Nanobody variants against an Asp23/Gls24 family protein

The target was an envelope stress response protein of the Asp23/Gls24 family from Actinomycetes, possibly a single domain of it. The site comprised the start of a helix near the N-terminus, a turn between strands and a nearby loop. All structures and binding outcomes here were computed; none was measured.

Target sequence: MTGNPEPAGFGELADRIAQAARDCSGVADLAAGPSGNAGTYLPGRIVRGVVLRDTEVEIHVVARYGPPLPEVAAQVQRAVAPLVPGGAVHVAIDDIVDDTVDDTVDDTATPEPSPRADPG

Starting nanobody: QVQLVETGGGLVQTGGSLRLSCKASGRTLGILAMGWFRQAPGKERDFVAKINWSDGSATYADSVKGRFTISRDNASNMVYLLMNNLKPEDTAVYYCAASVFLDRRDYNPDTMDYWGQGTQVTVSS

In silico complex, binder last:
Amino acid sequence: MTGNPEPAGFGELADRIAQAARDCSGVADLAAGPSGNAGTYLPGRIVRGVVLRDTEVEIHVVARYGPPLPEVAAQVQRAVAPLVPGGAVHVAIDDIVDDTVDDTVDDTATPEPSPRADPG
Amino acid sequence: QVQLVETGGGLVQTGGSLRLSCKASGRTLGILAMGWFRQAPGKERDFVAKINWSDGSATYADSVKGRFTISRDNASNMVYLLMNNLKPEDTAVYYCAASVFLDRRDYNPDTMDYWGQGTQVTVSS
């Protein structure tokens, strides 16, 4: 972040891009990137996963399990491109989740190893 | 910061043609529209033409419809104003302008976020 004030509407653009990405059926959520700091840094808040560069936007997402990942990336690109018609849109899929799977699989999958409550 | 640089102004005879060019550089990601305004001496800055960056649709002031054409080069962040059948009343400083980040629909100078320094067009009789 250069420390210069951003022009009016910069934060609103970041918010609209984030919402467009979240609205994609193949996207579970926005992600913070491999280093954990991907986002648009605004006074008092961060728009996670949206990196506004000079001529392109990087969008970091967690994809839902199911659709081929290139189709998810293309879905996000189509949703975001109208918001940044003068720029390139780059989509990074940081992780995949299957939030249609009941997490009880972890709770019921393999019993704990042999008991560890040793009396003494 | 977006920088806008106009070229193509100059002196031309009545009935002549000029093509103005404007290159946007710097932080061009958020450009939603670009256009042209003009200011004759002693007058306010008036709308000439605007092109929407997403679909290429153009809007013109009534005084220039049929004579001026605005266009965009998709690859280069350039906007052009082809001015045909020029008249002495077209004499003005022509300014390139850009709106960024917010989807604004009017043609008011107050909705433009960045301006070039202007290029003089003089139409002699």

Numbering ran sequentially along each chain, without an antibody scheme. In the starting model, the binder's CDR1 lay against the target's turn: Arg27 formed salt bridges with target Glu6 and Asp54 and touched Phe10, while Thr28 and Leu29 hydrogen-bonded to Asp54, backbone to backbone. Leu29 also nestled among target Leu52, Thr55, Glu56, Val57 and Val84. Binder Leu32 (CDR1), Trp53 and Ser54 (CDR2) rested against target Pro85, and Phe101 (CDR3) covered Gly9 and Leu13 of the target helix. This was the first working design. Every change below was made in the binder.

The first trial, Leu29→Phe/Asp103→Ser/Asp106→Asn, gave a large predicted loss. The variant could not be placed reliably on the target. An aromatic ring may have been too bulky for the space Leu29 occupied near target Val57 and Val84, although the two CDR3 aspartates, which had no stable target contacts, could also have mattered.

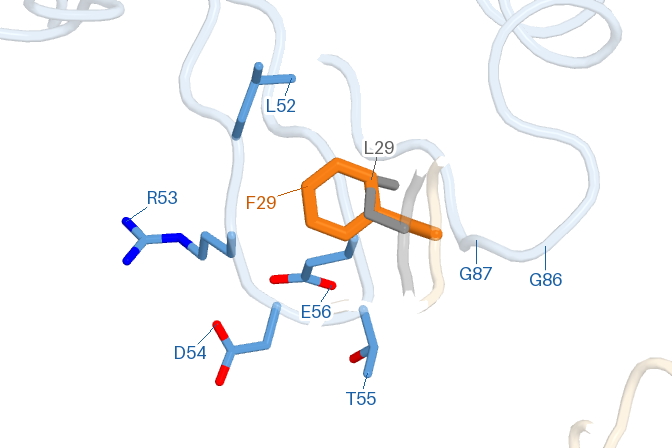
Leu29→Phe overlaid on the working design's pose near target Leu52 to Glu56, with the old side chain gray, the new one orange and target residues blue. Here and below, any dashes link polar atoms that lie close in one sampled model; only those that persist from model to model count as bonds in the text.

With Leu29→Phe/Leu32→Gly/Ser54→Pro, predicted affinity fell sharply in trial 2, and no dependable pose emerged. Besides enlarging residue 29, this set removed the leucine side chain beside target Pro85 and constrained the CDR2 backbone next to it. Any of these could have disturbed the fit.

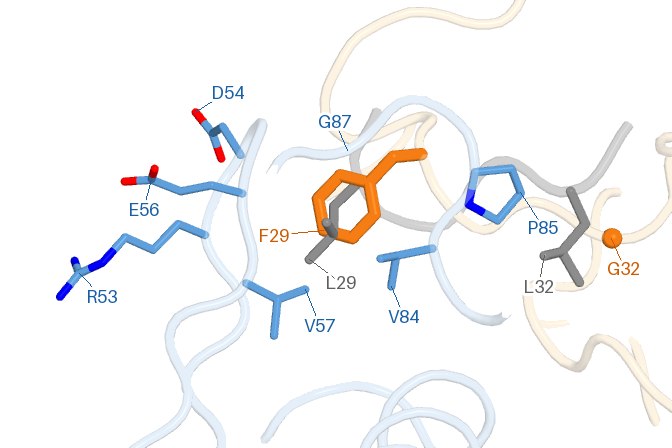
Leu29→Phe/Leu32→Gly with target Asp54, Val57, Val84 and Pro85.

Trial 3, Gly26→Ser/Gly30→Val/Phe101→Leu/Leu102→Ile, underperformed badly in silico, leaving its binding mode uncertain. Gly26, Gly30 and Leu102 had only grazed target Asp54, Leu13 and Gly9, respectively, whereas Phe101 had lain against the helix. Glycine permits backbone angles that other residues disfavor, so the replacements may have reshaped CDR1.

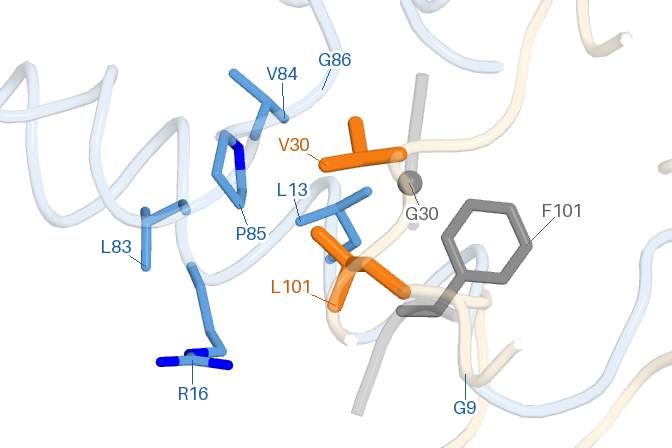
Phe101→Leu/Gly30→Val overlaid on the working design's pose near target Gly9, Leu13 and Val84.

Gly26→Asn/Gly30→Phe/Leu102→Asn was expected to hurt considerably in trial 4. The model found no convincing placement, even with Phe101 retained. The original residues had all made marginal contacts, so the result again suggested a need for flexibility or clearance at the glycines, though the polar residue at 102 might have contributed.

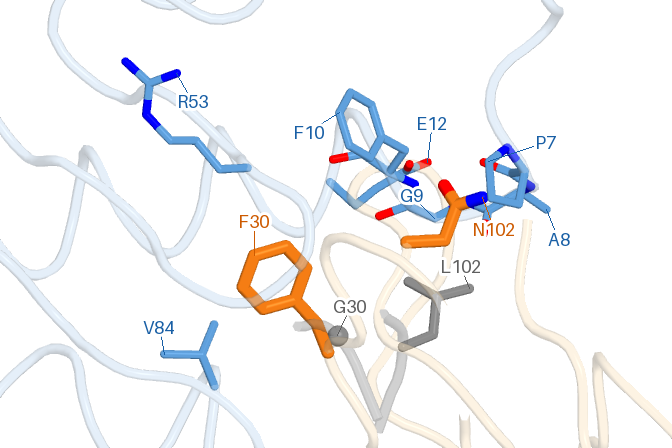
Gly30→Phe/Leu102→Asn overlaid on the working design's pose near target Gly9, Phe10 and Val84.

In trial 5, Asn52→Phe/Phe101→Leu/Arg104→Ser/Asp106→Asn sent computed binding far down, with no trustworthy pose. Of the replaced residues, only Phe101 had consistently touched the target, at Gly9 and Leu13. Leucine may have suited that surface less well, or the other changes may have altered the loops indirectly.

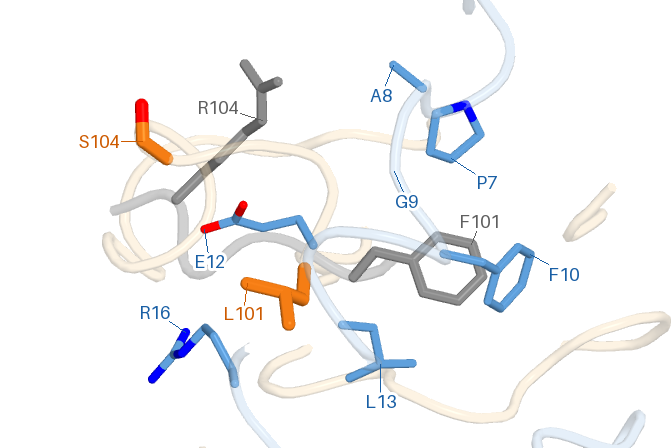
Phe101→Leu/Arg104→Ser with target Gly9, Phe10, Leu13 and Arg16.

Trial 6 combined Asn52→Asp/Arg104→Ser/Pro109→Glu and produced a predicted loss. Its position on the target was unresolved. None of these CDR2 and CDR3 residues had held a lasting target contact, so the contacts did not explain the result. Each change did make the binder more negative, which might be unfavorable near a site bearing several acidic residues.

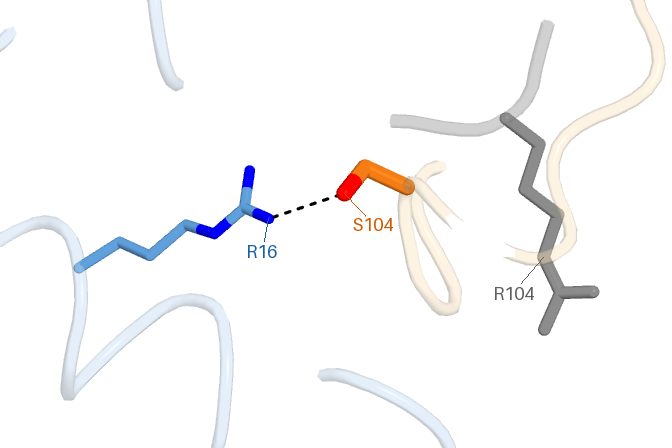
Arg104→Ser with target Arg16.

For Leu29→Arg/Leu32→Asp/Ser54→Ala, the seventh trial, predicted affinity dropped steeply and no reliable complex was obtained. Charged side chains replaced the leucines that had lain against target Val57, Val84 and Pro85. Shielding a charge from water against such nonpolar groups is costly, a plausible reason for the loss.

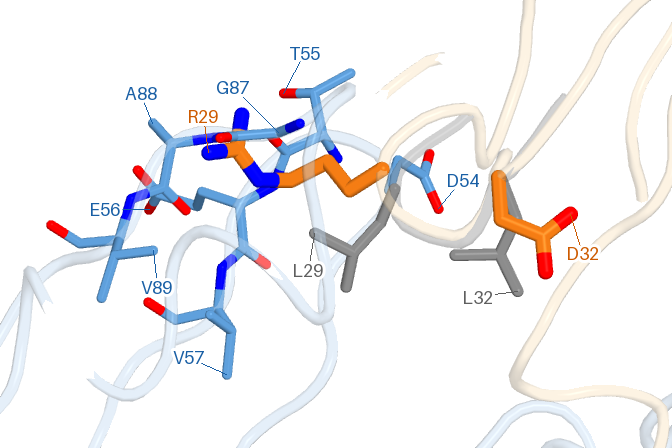
Leu29→Arg/Leu32→Asp overlaid on the working design's pose near target Asp54 to Val57 and Gly87.

Gly26→Phe/Ser54→Asn/Leu102→Lys brought another large predicted loss in trial 8, again without a settled pose. It added bulk at the CDR1 glycine, a larger polar group beside target Pro85 and a charge near target Gly9. Their separate effects could not be distinguished.

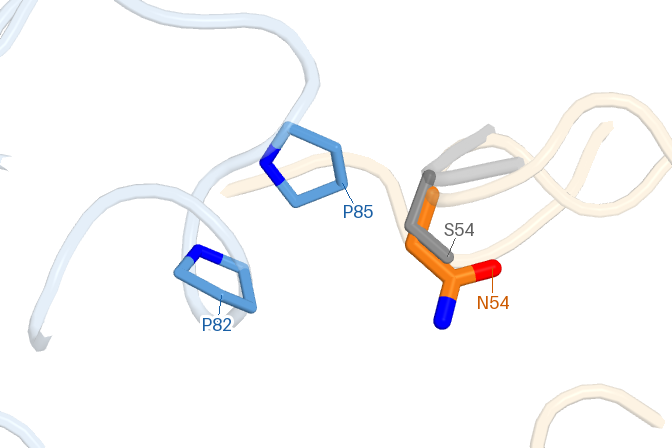
Ser54→Asn overlaid on the working design's pose near target Pro82 and Pro85.

Trial 9 introduced Leu29→Ile/Asp103→Gly/Asp106→His/Asp110→Glu, and computed binding went down markedly. No well-defined pose resulted. Isoleucine preserved the size and hydrophobic character of the residue beside target Val57 and Val84, and the aspartates had lacked steady target contacts, so the interface offered no clear explanation.

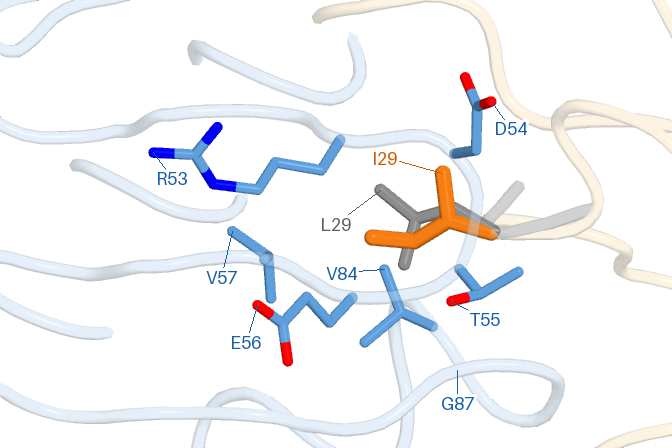
Leu29→Ile overlaid on the working design's pose near target Asp54, Val57 and Val84.

With Leu29→Ile/Ser54→Ala/Phe101→Pro/Arg104→Ser, predicted affinity rose in trial 10, and this variant became the working design. Ile29 kept the backbone hydrogen bond to target Asp54 and lay against Asp54, Thr55, Glu56 and Val84, though no longer Leu52 or Val57. Ala54 touched target Pro85 as serine had, and Ser104, like the arginine, made no stable contact.

Pro101 gave up the phenylalanine's contacts, but binder Leu102 now lay against target Gly9, Phe10 and Leu13. Proline may have held CDR3 in a shape that presented its neighbor to the helix, although no change was isolated. Ile29, Ala54 and Ser104 had each appeared in losing variants, which showed that a combined loss need not condemn every member.

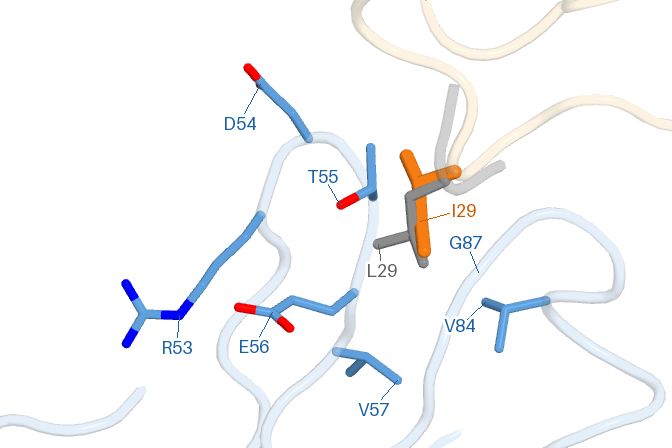
Leu29→Ile with target Asp54, Thr55, Glu56 and Val84.

Trial 11, Thr28→Glu/Trp53→Leu/Asp106→Tyr, heavily underperformed the new working design in silico and could not be positioned with confidence. Thr28 had bonded to target Asp54 through its backbone, so glutamate could in principle have kept that bond, but it risked repelling the aspartate. Leucine also offered target Pro85 less surface than the tryptophan ring had.

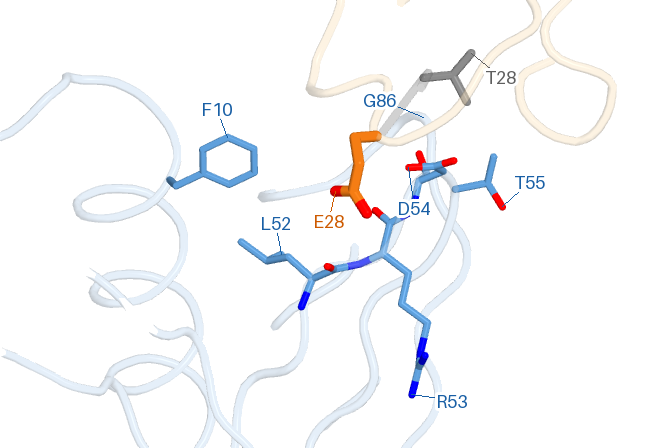
Thr28→Glu overlaid on the working design's pose near target Phe10, Arg53 and Asp54.

A large predicted loss followed Thr28→Ile/Ile31→Phe/Leu102→Val in trial 12, where the pose remained undetermined. Valine may have been too short to reproduce the contacts of Leu102 with target Gly9, Phe10 and Leu13. Alternatively, CDR1 may have been crowded by the larger residues at 28, beside target Asp54, and at 31, which had only brushed Pro85.

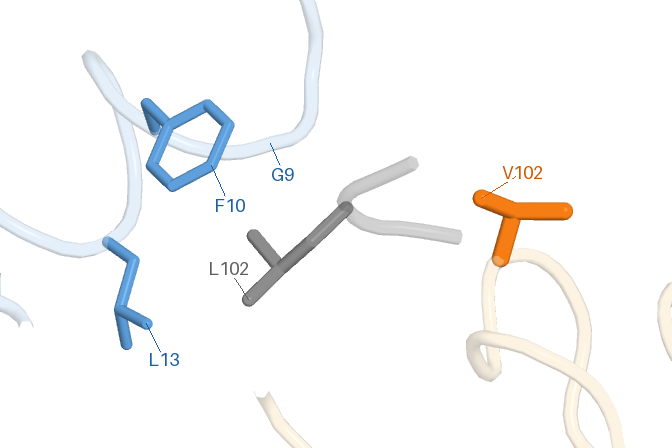
Leu102→Val overlaid on the working design's pose near target Gly9, Phe10 and Leu13.

In trial 13, Gly26→Lys/Arg27→Asp/Ile31→Leu was expected to hurt greatly, and no credible placement was found. Arg27 had touched target Phe10 and formed a salt bridge with Asp54, so reversing its charge probably exchanged attraction for repulsion. The set also replaced Gly26, which had lightly contacted target Asp54 and Thr55.

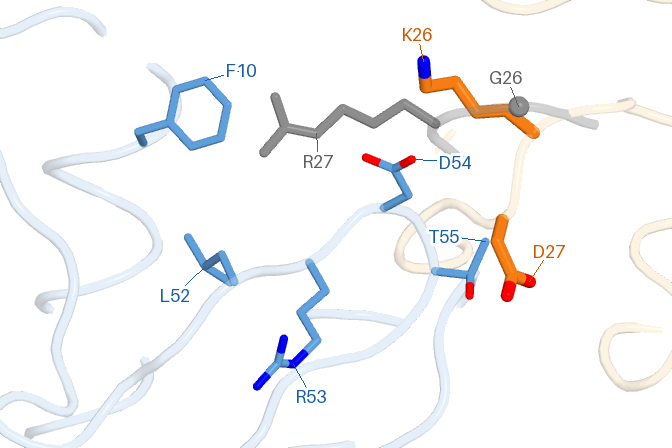
Arg27→Asp/Gly26→Lys overlaid on the working design's pose near target Phe10, Asp54 and Thr55.

Arg27→Lys/Leu102→Gly/Tyr107→Ser yielded a predicted gain in trial 14 and was carried forward as the working design. Lys27 retained the positive charge and still touched target Phe10 and Asp54, but its salt bridge was with Glu6. Gly102 traded the leucine's nonpolar contacts for a backbone hydrogen bond with target Gly9, which Ser107 now grazed.

Binder Pro101 also settled against target Gly9 and Phe10, and framework Asn74 reached target Pro85. Smaller side chains may have let CDR3 approach the helix more closely. Evidently leucine was not essential at 102, so a shorter side chain alone was an incomplete explanation for trial 12.

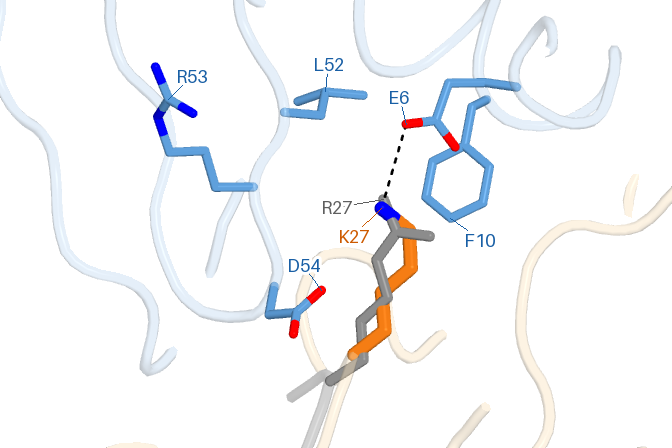
Arg27→Lys with target Glu6, Phe10 and Asp54.

In trial 15, Lys27→Arg/Gly102→Leu/Asp103→Thr outperformed the working design in silico and replaced it. The restored Arg27 kept the salt bridge with target Glu6 and the contact with Asp54, lost that with Phe10, and hydrogen-bonded to the backbone of Leu52, as its multiple donor groups allow. Leu102 now lay against target Pro7.

The backbone bond to target Gly9 passed to Thr103, whose predecessor had only skimmed Pro7 and Ala8, and binder Pro101 gained a backbone bond with target Phe10. This suggested a shifted CDR3 that engaged the start of the helix through its main chain, though the gain could not be assigned to one change.

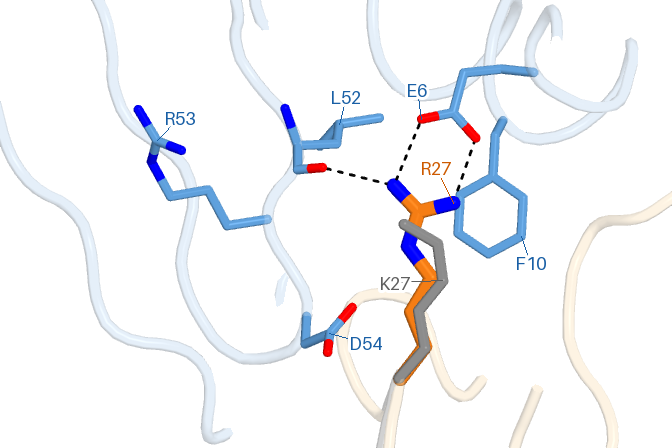
Lys27→Arg with target Glu6, Phe10, Leu52 and Asp54.

That variant was the best overall, with a large predicted gain over the start and a moderately confident modelled interface. Its net changes were Leu29→Ile/Ser54→Ala/Phe101→Pro/Asp103→Thr/Arg104→Ser/Tyr107→Ser.

Final sequence: QVQLVETGGGLVQTGGSLRLSCKASGRTIGILAMGWFRQAPGKERDFVAKINWADGSATYADSVKGRFTISRDNASNMVYLLMNNLKPEDTAVYYCAASVPLTSRDSNPDTMDYWGQGTQVTVSS

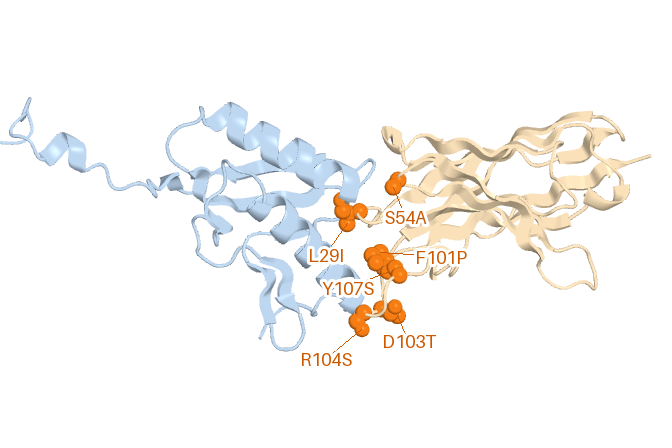
The whole final complex, with the target pale blue, the binder pale orange and side chains that differ from the start as orange spheres.

Overall, the predictions favored a binder that engaged three parts of this target. At the turn, they favored arginine or lysine at binder position 27, near target Glu6 and Asp54, with Thr28 and a medium-sized aliphatic residue at 29 bonding to the Asp54 backbone. At target Pro85, the best model used binder Trp53 and Asn74. At the helix, they favored close backbone contact, with binder Pro101 and Thr103 bonding to target Phe10 and Gly9, and nonpolar Val100 and Leu102 against target Phe10 and Pro7.

The predictions disfavored sets that placed acidic residues at binder positions 27 or 28, an aromatic or charged residue at 29, or replacements at Gly26, Gly30, Leu32, Asn52 or Asp106. Because those changes always came with others, they remained cautions rather than established rules.